Q: The target, a GIY-YIG domain-containing protein from the FCB group, presents a strand bearing aromatic and aliphatic side chains, along with a helix that mixes oily, polar and acidic ones. How can a nanobody suit both surfaces?

The target sequence is: MSYFVYILRSKRTERYYIGYTADITCRLEKHNAGSTTSTRSGRPWELVYYEEFHEKKQAILREKEIKKKKSRVYIEALINSCSSSVG

The starting binder is: QVQLVESGGALVQPGGSLRLSCAASGFTGSITLMRWYRQAPGKEREWVAGILSANGHTSYEDSVEGRFTISRDDARNTVYLQMNSLKPEDTAVYYCAAMITDDDGRIKDYWGQGTQVTVSS

The predicted pose of the binder on its target:
């Protein structure tokens, strides 16, 4: 069972959104359909980064870590890194 | 109609190599993410590798990292999986999946029918 931490970039506002999911496709579709209040005004959203985890708890902890930085520079460093940034 | 066609599956000996291909056609809009999954007999389908269109980022499941390489040819809407140093535990049906965003902004996954890879002496 795989879980994913993902980063979206708003094509409208260029803001970032961080989340986790077991199903990236379904989650991105829900964001762009307007089903999530916090991302509705920033539609459309583009998937720009993801990391895979075998355990849900690891994905939750990683999501919180990225959000805690509150740093566009940090997020852009992740996006511009080579391959998945595992490690 | 959206079609994903996998090819390249075969019977190989341990230590051998294969290259799988997956060609996507019949869609409008663009491919956001291409992925490979595999399903071994009696097991759940598991994610193997993925590549993002936006920036070319690749990701791999731990047991295949260093042995498998995902790549794509944007001009042909085709993704490849180069599989080296194959082991019996790599035996599975390999499935291609594409996350496609259509011209209306709707996002769906499409799946191929799979290609069989068998690693055996």
């Amino acid at each position: 069972m795989s879980y994913f931490v993902y980063i979206l970039r708003s094509k409208r506002t260029e803001r970032y959104y961080i989340g986790y999911t077991a199903d990236i496709t379904c989650r991105l579709e829900k964001h762009n359909a307007g089903s999530t209040t916090s991302t509705r005004s920033g539609r459309p959203w583009e998937l720009v980064y993801y990391e895979e985890f075998h355990e849900k708890k690891q994905a939750i902890l990683r999501e919180k870590e990225i959000k805690k930085k509150k740093s566009r520079v940090y997020i852009e460093a992740l996006i511009n890194s080579c391959s998945s940034s595992v490690g | 109609q959206v079609q994903l066609v996998e090819s390249g599956g075969a019977l190989v000996q341990p230590g051998g190599s294969l290259r799988l291909s997956c060609a996507a056609s019949g869609f409008t809009g663009s491919i956001t993410l291409m992925r490979w999954y595999r399903q071994a007999p009696g097991k759940e389908r598991e994610w193997v590798a993925g590549i993002l269109s936006a920036n070319g980022h690749t990701s791999y499941e731990d047991s295949v990292e260093g042995r498998f390489t995902i790549s794509r040819d944007d001009a042909r809407n085709t993704v490849y999986l180069q599989m080296n140093s194959l082991k019996p535990e790599d035996t599975a049906v390999y499935y291609c999946a594409a996350m496609i965003t259509d011209d209306d902004g709707r996002i769906k996954d499409y799946w191929g029918q799979g290609t069989q890879v068998t690693v055996s002496s």

A: We can follow replacements in the binder, judging each trial against the running best. All structures and outcomes here are computed predictions, untested by experiment.

Q: Binder Ile107, in CDR3, rests against target Thr25, Leu28 and Glu29. Does Ile107→Ala improve or worsen binding?

A: It greatly improves predicted binding and becomes the running best. Ala107 still touches target Leu28 and Glu29, and adds a backbone hydrogen bond to Glu29. Binder Gly105 gains a backbone bond to target Asn32, and binder Arg106 settles against Glu29. The smaller side chain probably lets the loop fit closer to the helix.

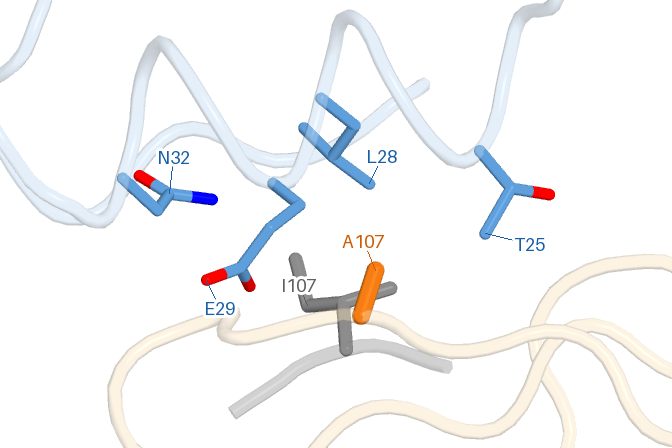
Ile107→Ala beside target Thr25, Leu28, Glu29 and Asn32, with the old side chain gray, the new one orange and target residues blue. In every panel, a dashed line is a polar contact in that particular model; some don't hold up in repeat predictions, and the text doesn't count them.

Q: Binder Asn55 hydrogen-bonds to the backbone of target Val48, while Arg106 lies against target Glu29, Asn32 and Ala33, forming a salt bridge with Glu29. What does Asn55→Tyr + Arg106→Ile do to binding strength?

A: Predicted strength falls sharply, and the binder cannot be placed reliably. Both polar partners are removed, so either replacement could be responsible.

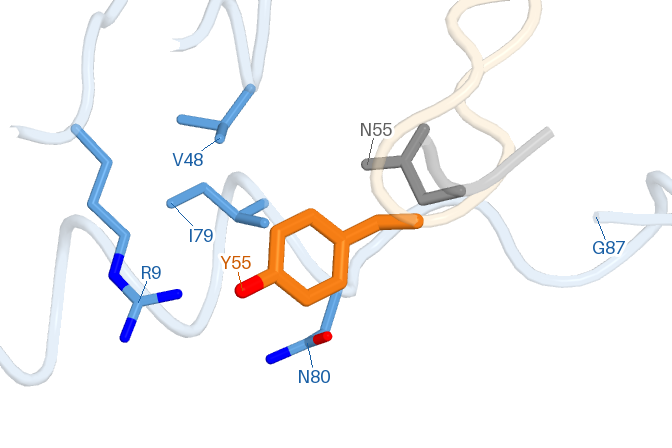
Asn55→Tyr with target Arg9, Val48, Ile79 and Asn80.

Q: Binder Ile51 only grazes target Tyr50, as Asp104 does target Asn32 and Pro44. How would you describe the impact of Ile51→Leu + Asp104→Pro?

A: Strongly negative, by prediction. Leu51 remains peripheral and Pro104 makes no lasting contact, but binder Arg106 and Ala107 stop packing against target Glu29, and the salt bridge disappears. Proline may distort the loop, though its effect is not isolated.

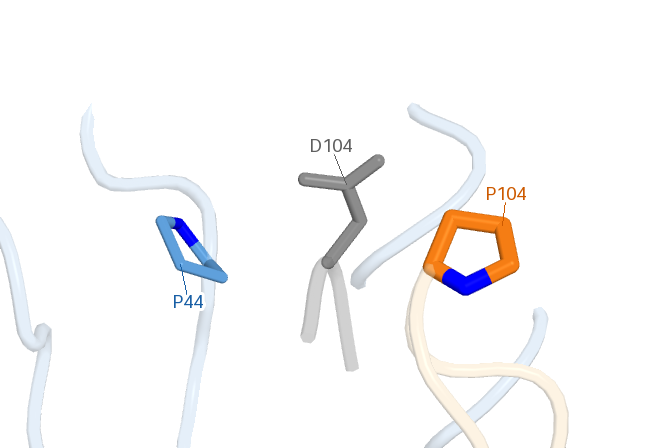
Asp104→Pro with target Pro44.

Q: Suppose that same aspartate changes alone, as Asp104→Tyr. What happens?

A: Binding is expected to weaken greatly. Tyr104 brushes target Asn32, and binder Ala107 loses its packing against target Glu29. These contacts hardly explain so large a drop; aspartate may help shape the loop.

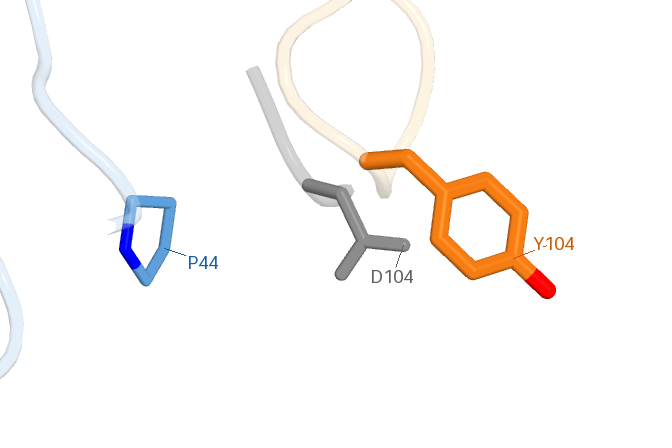
Asp104→Tyr with target Pro44.

Q: Binder Ser59, in CDR2, touches and hydrogen-bonds to target Tyr50. Would Ser59→Tyr raise or lower binding relative to the running best?

A: Lower it, the prediction says. Tyr59 touches Tyr50 without that bond. Binder Gly50 and His57 also lose their bonds to Tyr50, with His57 bonding instead to the backbone of target Ile79 and Ser81. The ring seems to disturb CDR2's fit along the strand.

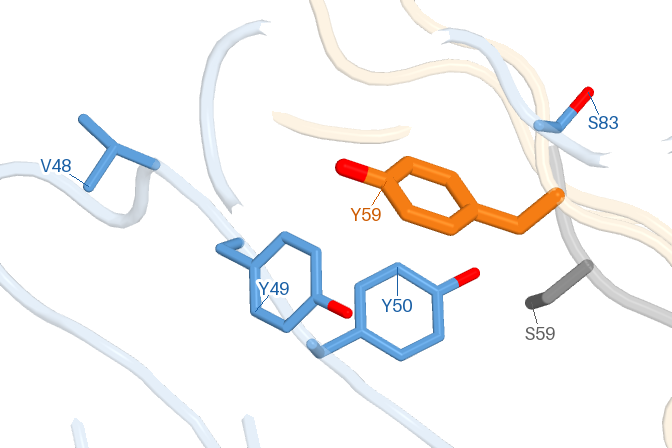
Ser59→Tyr with target Val48, Tyr49, Tyr50 and Ser83.

Q: Binder His57 lies against target Tyr49 and Tyr50 and bonds to the latter's backbone; Arg106 pairs with target Glu29. Does His57→Phe + Arg106→Tyr bind more or less avidly?

A: Far less avidly, as modelled, with no dependable placement. Phenylalanine cannot supply histidine's hydrogen bond, nor tyrosine arginine's charge, and both losses may matter.

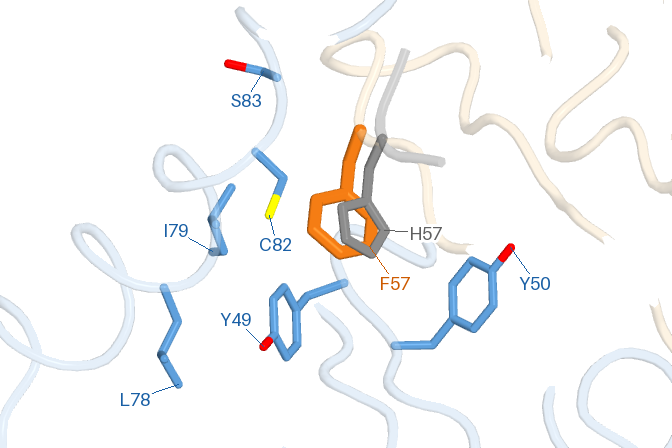
His57→Phe with target Tyr49, Tyr50, Ile79 and Cys82.

Q: Binder Ala107 sits against target Leu28 and Glu29, and Lys108 skims target Thr25. Does Ala107→Met + Lys108→Ser improve or worsen binding?

A: It worsens predicted binding considerably. Met107 reaches target Asn32 as well, and Ser108 still skims Thr25, but the binder shifts. Its His57 and Gly105 lose their hydrogen bonds, and its Arg106 loses packing against target Glu29. Bulk at 107 is a plausible cause, though two residues change.

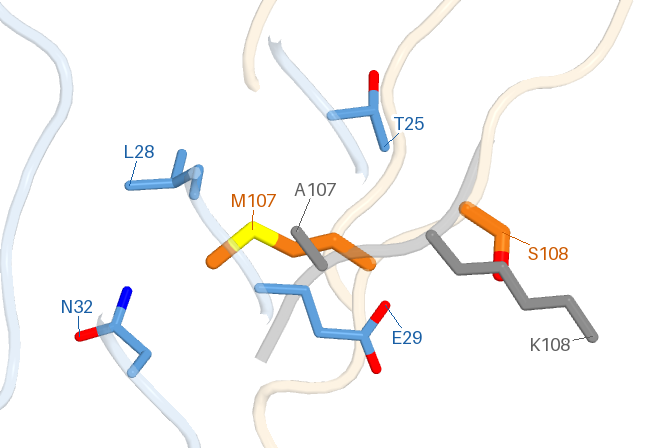
Ala107→Met + Lys108→Ser with target Thr25, Leu28, Glu29 and Asn32.

Q: What is the impact on binding strength of Arg106→Ser, at the residue paired with target Glu29?

A: Computed strength decreases steeply. Ser106 scarcely reaches Glu29, binder Thr32 leaves target Leu47, and binder Asp62 approaches the similarly charged target Glu52. Serine presumably lacks both the reach and the charge that suit this helix.

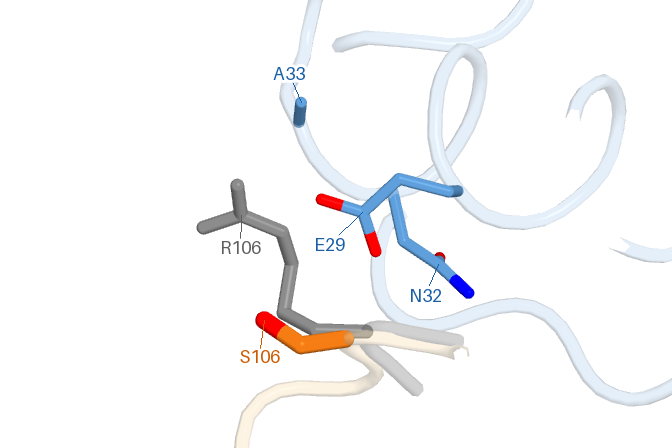
Arg106→Ser with target Glu29, Asn32 and Ala33.

Q: Binder Asp103 lightly touches target Pro44. How would you describe Asp103→Ile + Arg106→Asn, which also changes the salt-bridging arginine?

A: Very negative for predicted binding. Ile103 finds no stable contact, Asn106 only grazes target Glu29, and binder Ala107 loses both its bond and its packing there. The missing charge probably contributes, while the share of Ile103 is unknown.

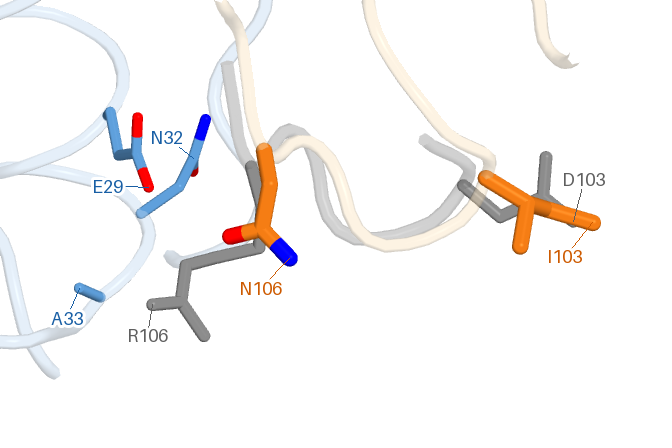
Asp103→Ile + Arg106→Asn with target Glu29, Asn32 and Ala33.

Q: Binder Asp109 touches and hydrogen-bonds to target Thr25, near the like charge of target Asp23. Suppose it changes along with Glu29's partner, as Arg106→Leu + Asp109→Pro?

A: Binding is expected to weaken severely, and no trustworthy arrangement emerges. Any relief from repulsion is apparently outweighed, perhaps by the lost salt bridge, the lost hydrogen bond or proline's rigidity.

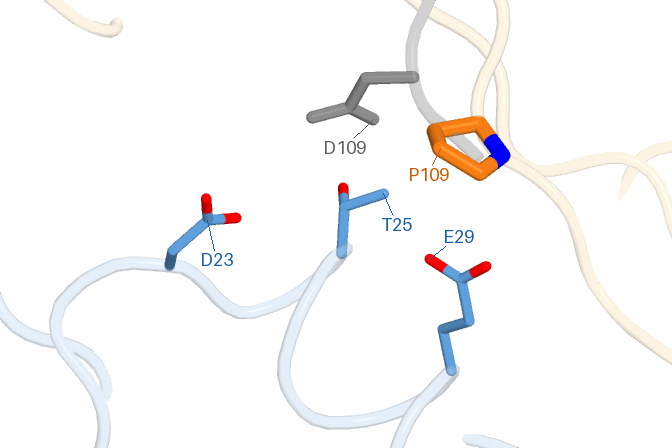
Asp109→Pro with target Asp23, Thr25 and Glu29.

Q: Would Ala107→Lys, at the position against target Leu28 and Glu29, raise or lower binding?

A: Lower it greatly, by prediction, leaving the binder's position uncertain. Although Glu29 offers an opposite charge, lysine is probably too large, consistent with isoleucine and methionine here.

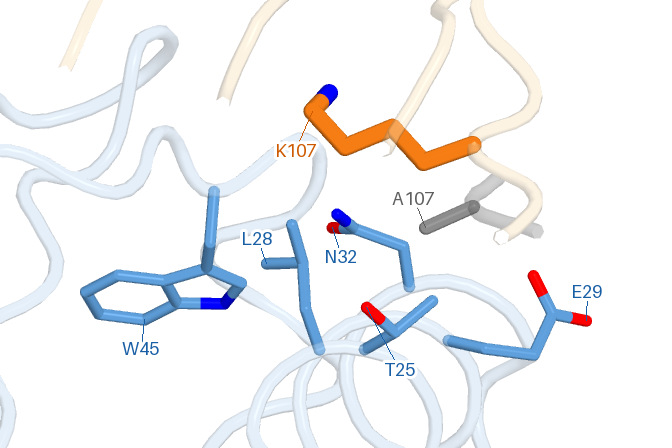
Ala107→Lys laid onto the earlier design's pose, with target Thr25, Leu28, Glu29, Asn32 and Trp45.

Q: Binder Ser59 bonds to target Tyr50, and Lys108 brushes target Thr25. Does Ser59→Trp + Lys108→Gln bind more or less avidly?

A: Much less avidly, as computed. Trp59 contacts target Tyr50 and Glu51 but lacks serine's hydrogen bond, while Gln108 stays marginal. That bond may account for part of the drop, but the replacements cannot be separated.

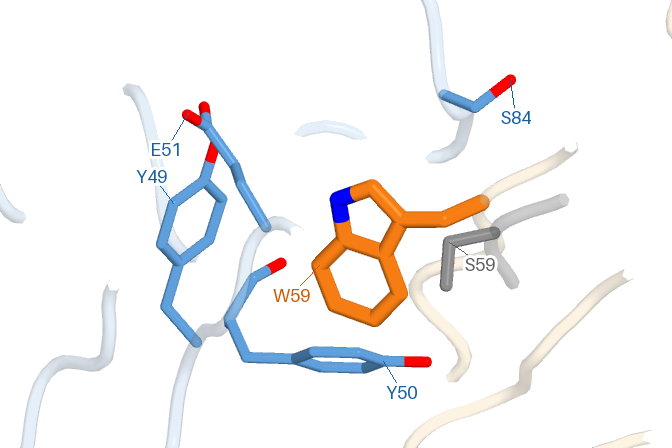
Ser59→Trp with target Tyr49, Tyr50, Glu51 and Ser84.

Q: Binder Arg106 spans target Glu29, Asn32 and Ala33. Does Arg106→Tyr alone improve or worsen binding?

A: It worsens modelled binding greatly. Tyr106 covers the same residues without a salt bridge, and binder Ala107 loses its hold on target Leu28 and Glu29. This suggests that covering the surface cannot substitute for pairing the charges.

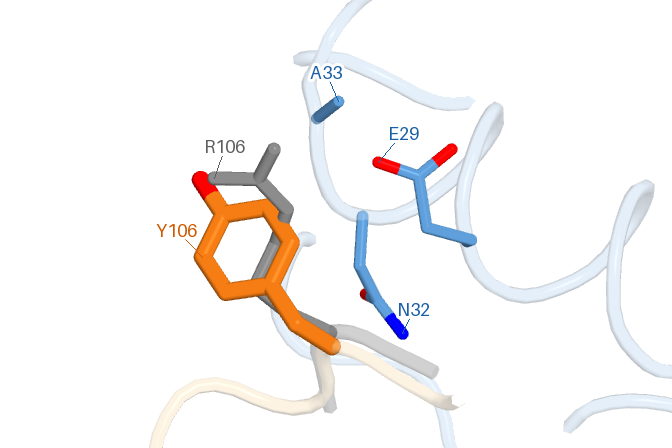
Arg106→Tyr with target Glu29, Asn32 and Ala33.

Q: What does Ser59→Phe, at the serine bonded to target Tyr50, do to binding strength?

A: Predicted strength decreases. Phe59 meets target Tyr49, Tyr50 and Cys82, but the hydrogen bonds from binder positions 50, 57 and 59 to Tyr50 vanish, and His57 turns to target Ile79. As with tyrosine, a ring seems poor compensation for those bonds.

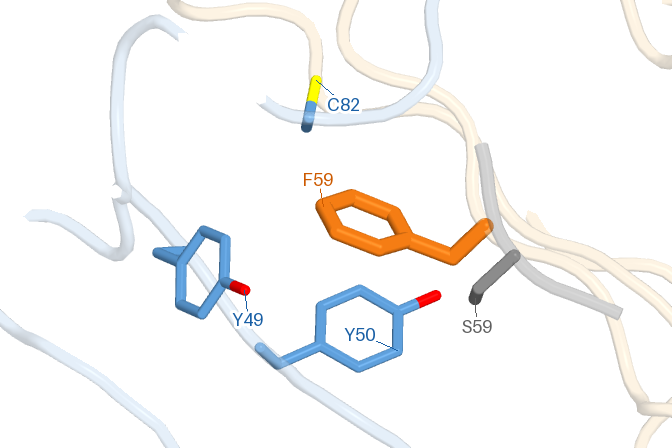
Ser59→Phe with target Tyr49, Tyr50 and Cys82.

Q: Binder Leu33, in CDR1, leans on target Tyr50, which Ile51 only grazes. How would you describe the impact of Leu33→Phe + Ile51→Tyr?

A: Positive for predicted binding, so both join Ala107 in the running best. Phe33 contacts target Ile24, Leu47 and Tyr50, while Tyr51 stays peripheral. Binder Met99 trades target Ile24 for Leu28, and binder Thr32 leaves Leu47. Phenylalanine may fill the hydrophobic patch between helix and strand better, although neither replacement is tried alone.

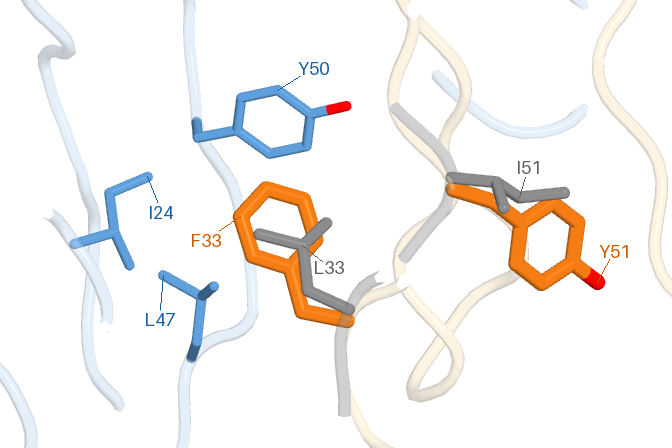
Leu33→Phe + Ile51→Tyr with target Ile24, Leu47 and Tyr50.

Q: Binder Gly50 bonds through its backbone to target Tyr50, and Thr58 skims target Tyr50, Cys82 and Ser85. Suppose Gly50→Val + Thr58→Gln is introduced?

A: Binding is expected to weaken drastically, with no reliable complex. Valine might crowd the approach to Tyr50, but there are no contacts to confirm this or to exclude Gln58.

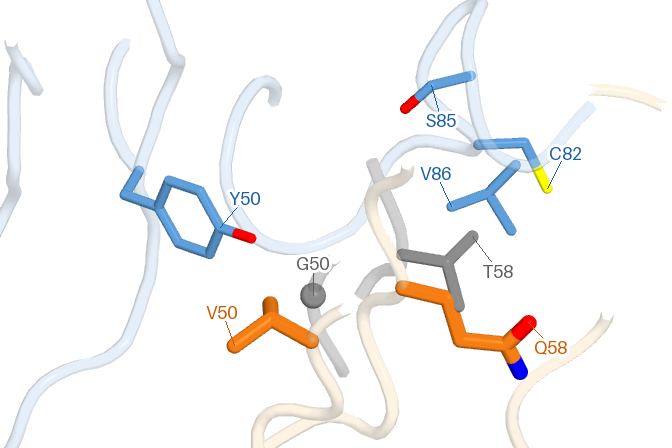
Gly50→Val + Thr58→Gln with target Tyr50, Cys82, Ser85 and Val86.

Q: Which design comes out best overall?

A: The one carrying Leu33→Phe + Ile51→Tyr + Ile107→Ala, predicted to bind far better than the start, with a confidently modelled interface. Its sequence is: QVQLVESGGALVQPGGSLRLSCAASGFTGSITFMRWYRQAPGKEREWVAGYLSANGHTSYEDSVEGRFTISRDDARNTVYLQMNSLKPEDTAVYYCAAMITDDDGRAKDYWGQGTQVTVSS

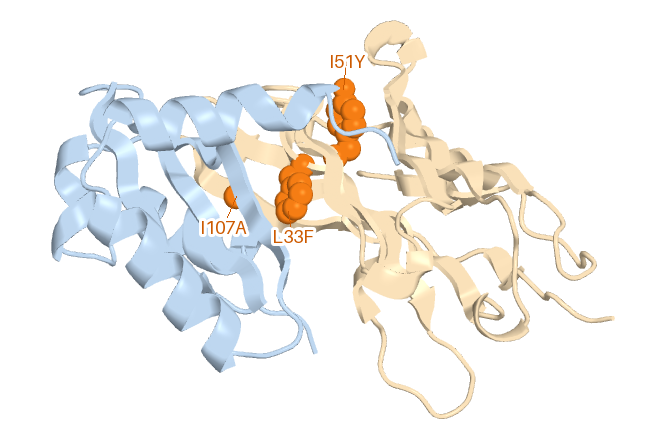
The whole final complex, with the target pale blue, the binder pale orange and the side chains that differ from the start as orange spheres.

Q: So what does this target want from a binder?

A: Along the target helix, the predictions favor a long, positive arginine at binder position 106 to pair with target Glu29, beside a small alanine at 107, with backbone hydrogen bonds from binder Gly105 and Ala107. Binder Met99 adds packing and Asp109 bonds to target Thr25.

Around target Tyr50, they favor hydrophobic binder residues Phe33 (accompanied by Tyr51) and Leu52, plus hydrogen bonds from binder Gly50, Asn55, His57 and Ser59. In the framework, Trp47 covers target Phe4 and Glu52, and Glu61 bonds to target His54.

They disfavor bulk at binder position 107, uncharged residues at 106, aromatic rings at 59 and the replacements tried at Asp104, despite its scant contact. Extra packing appears useful only where the salt bridge and hydrogen bonds survive.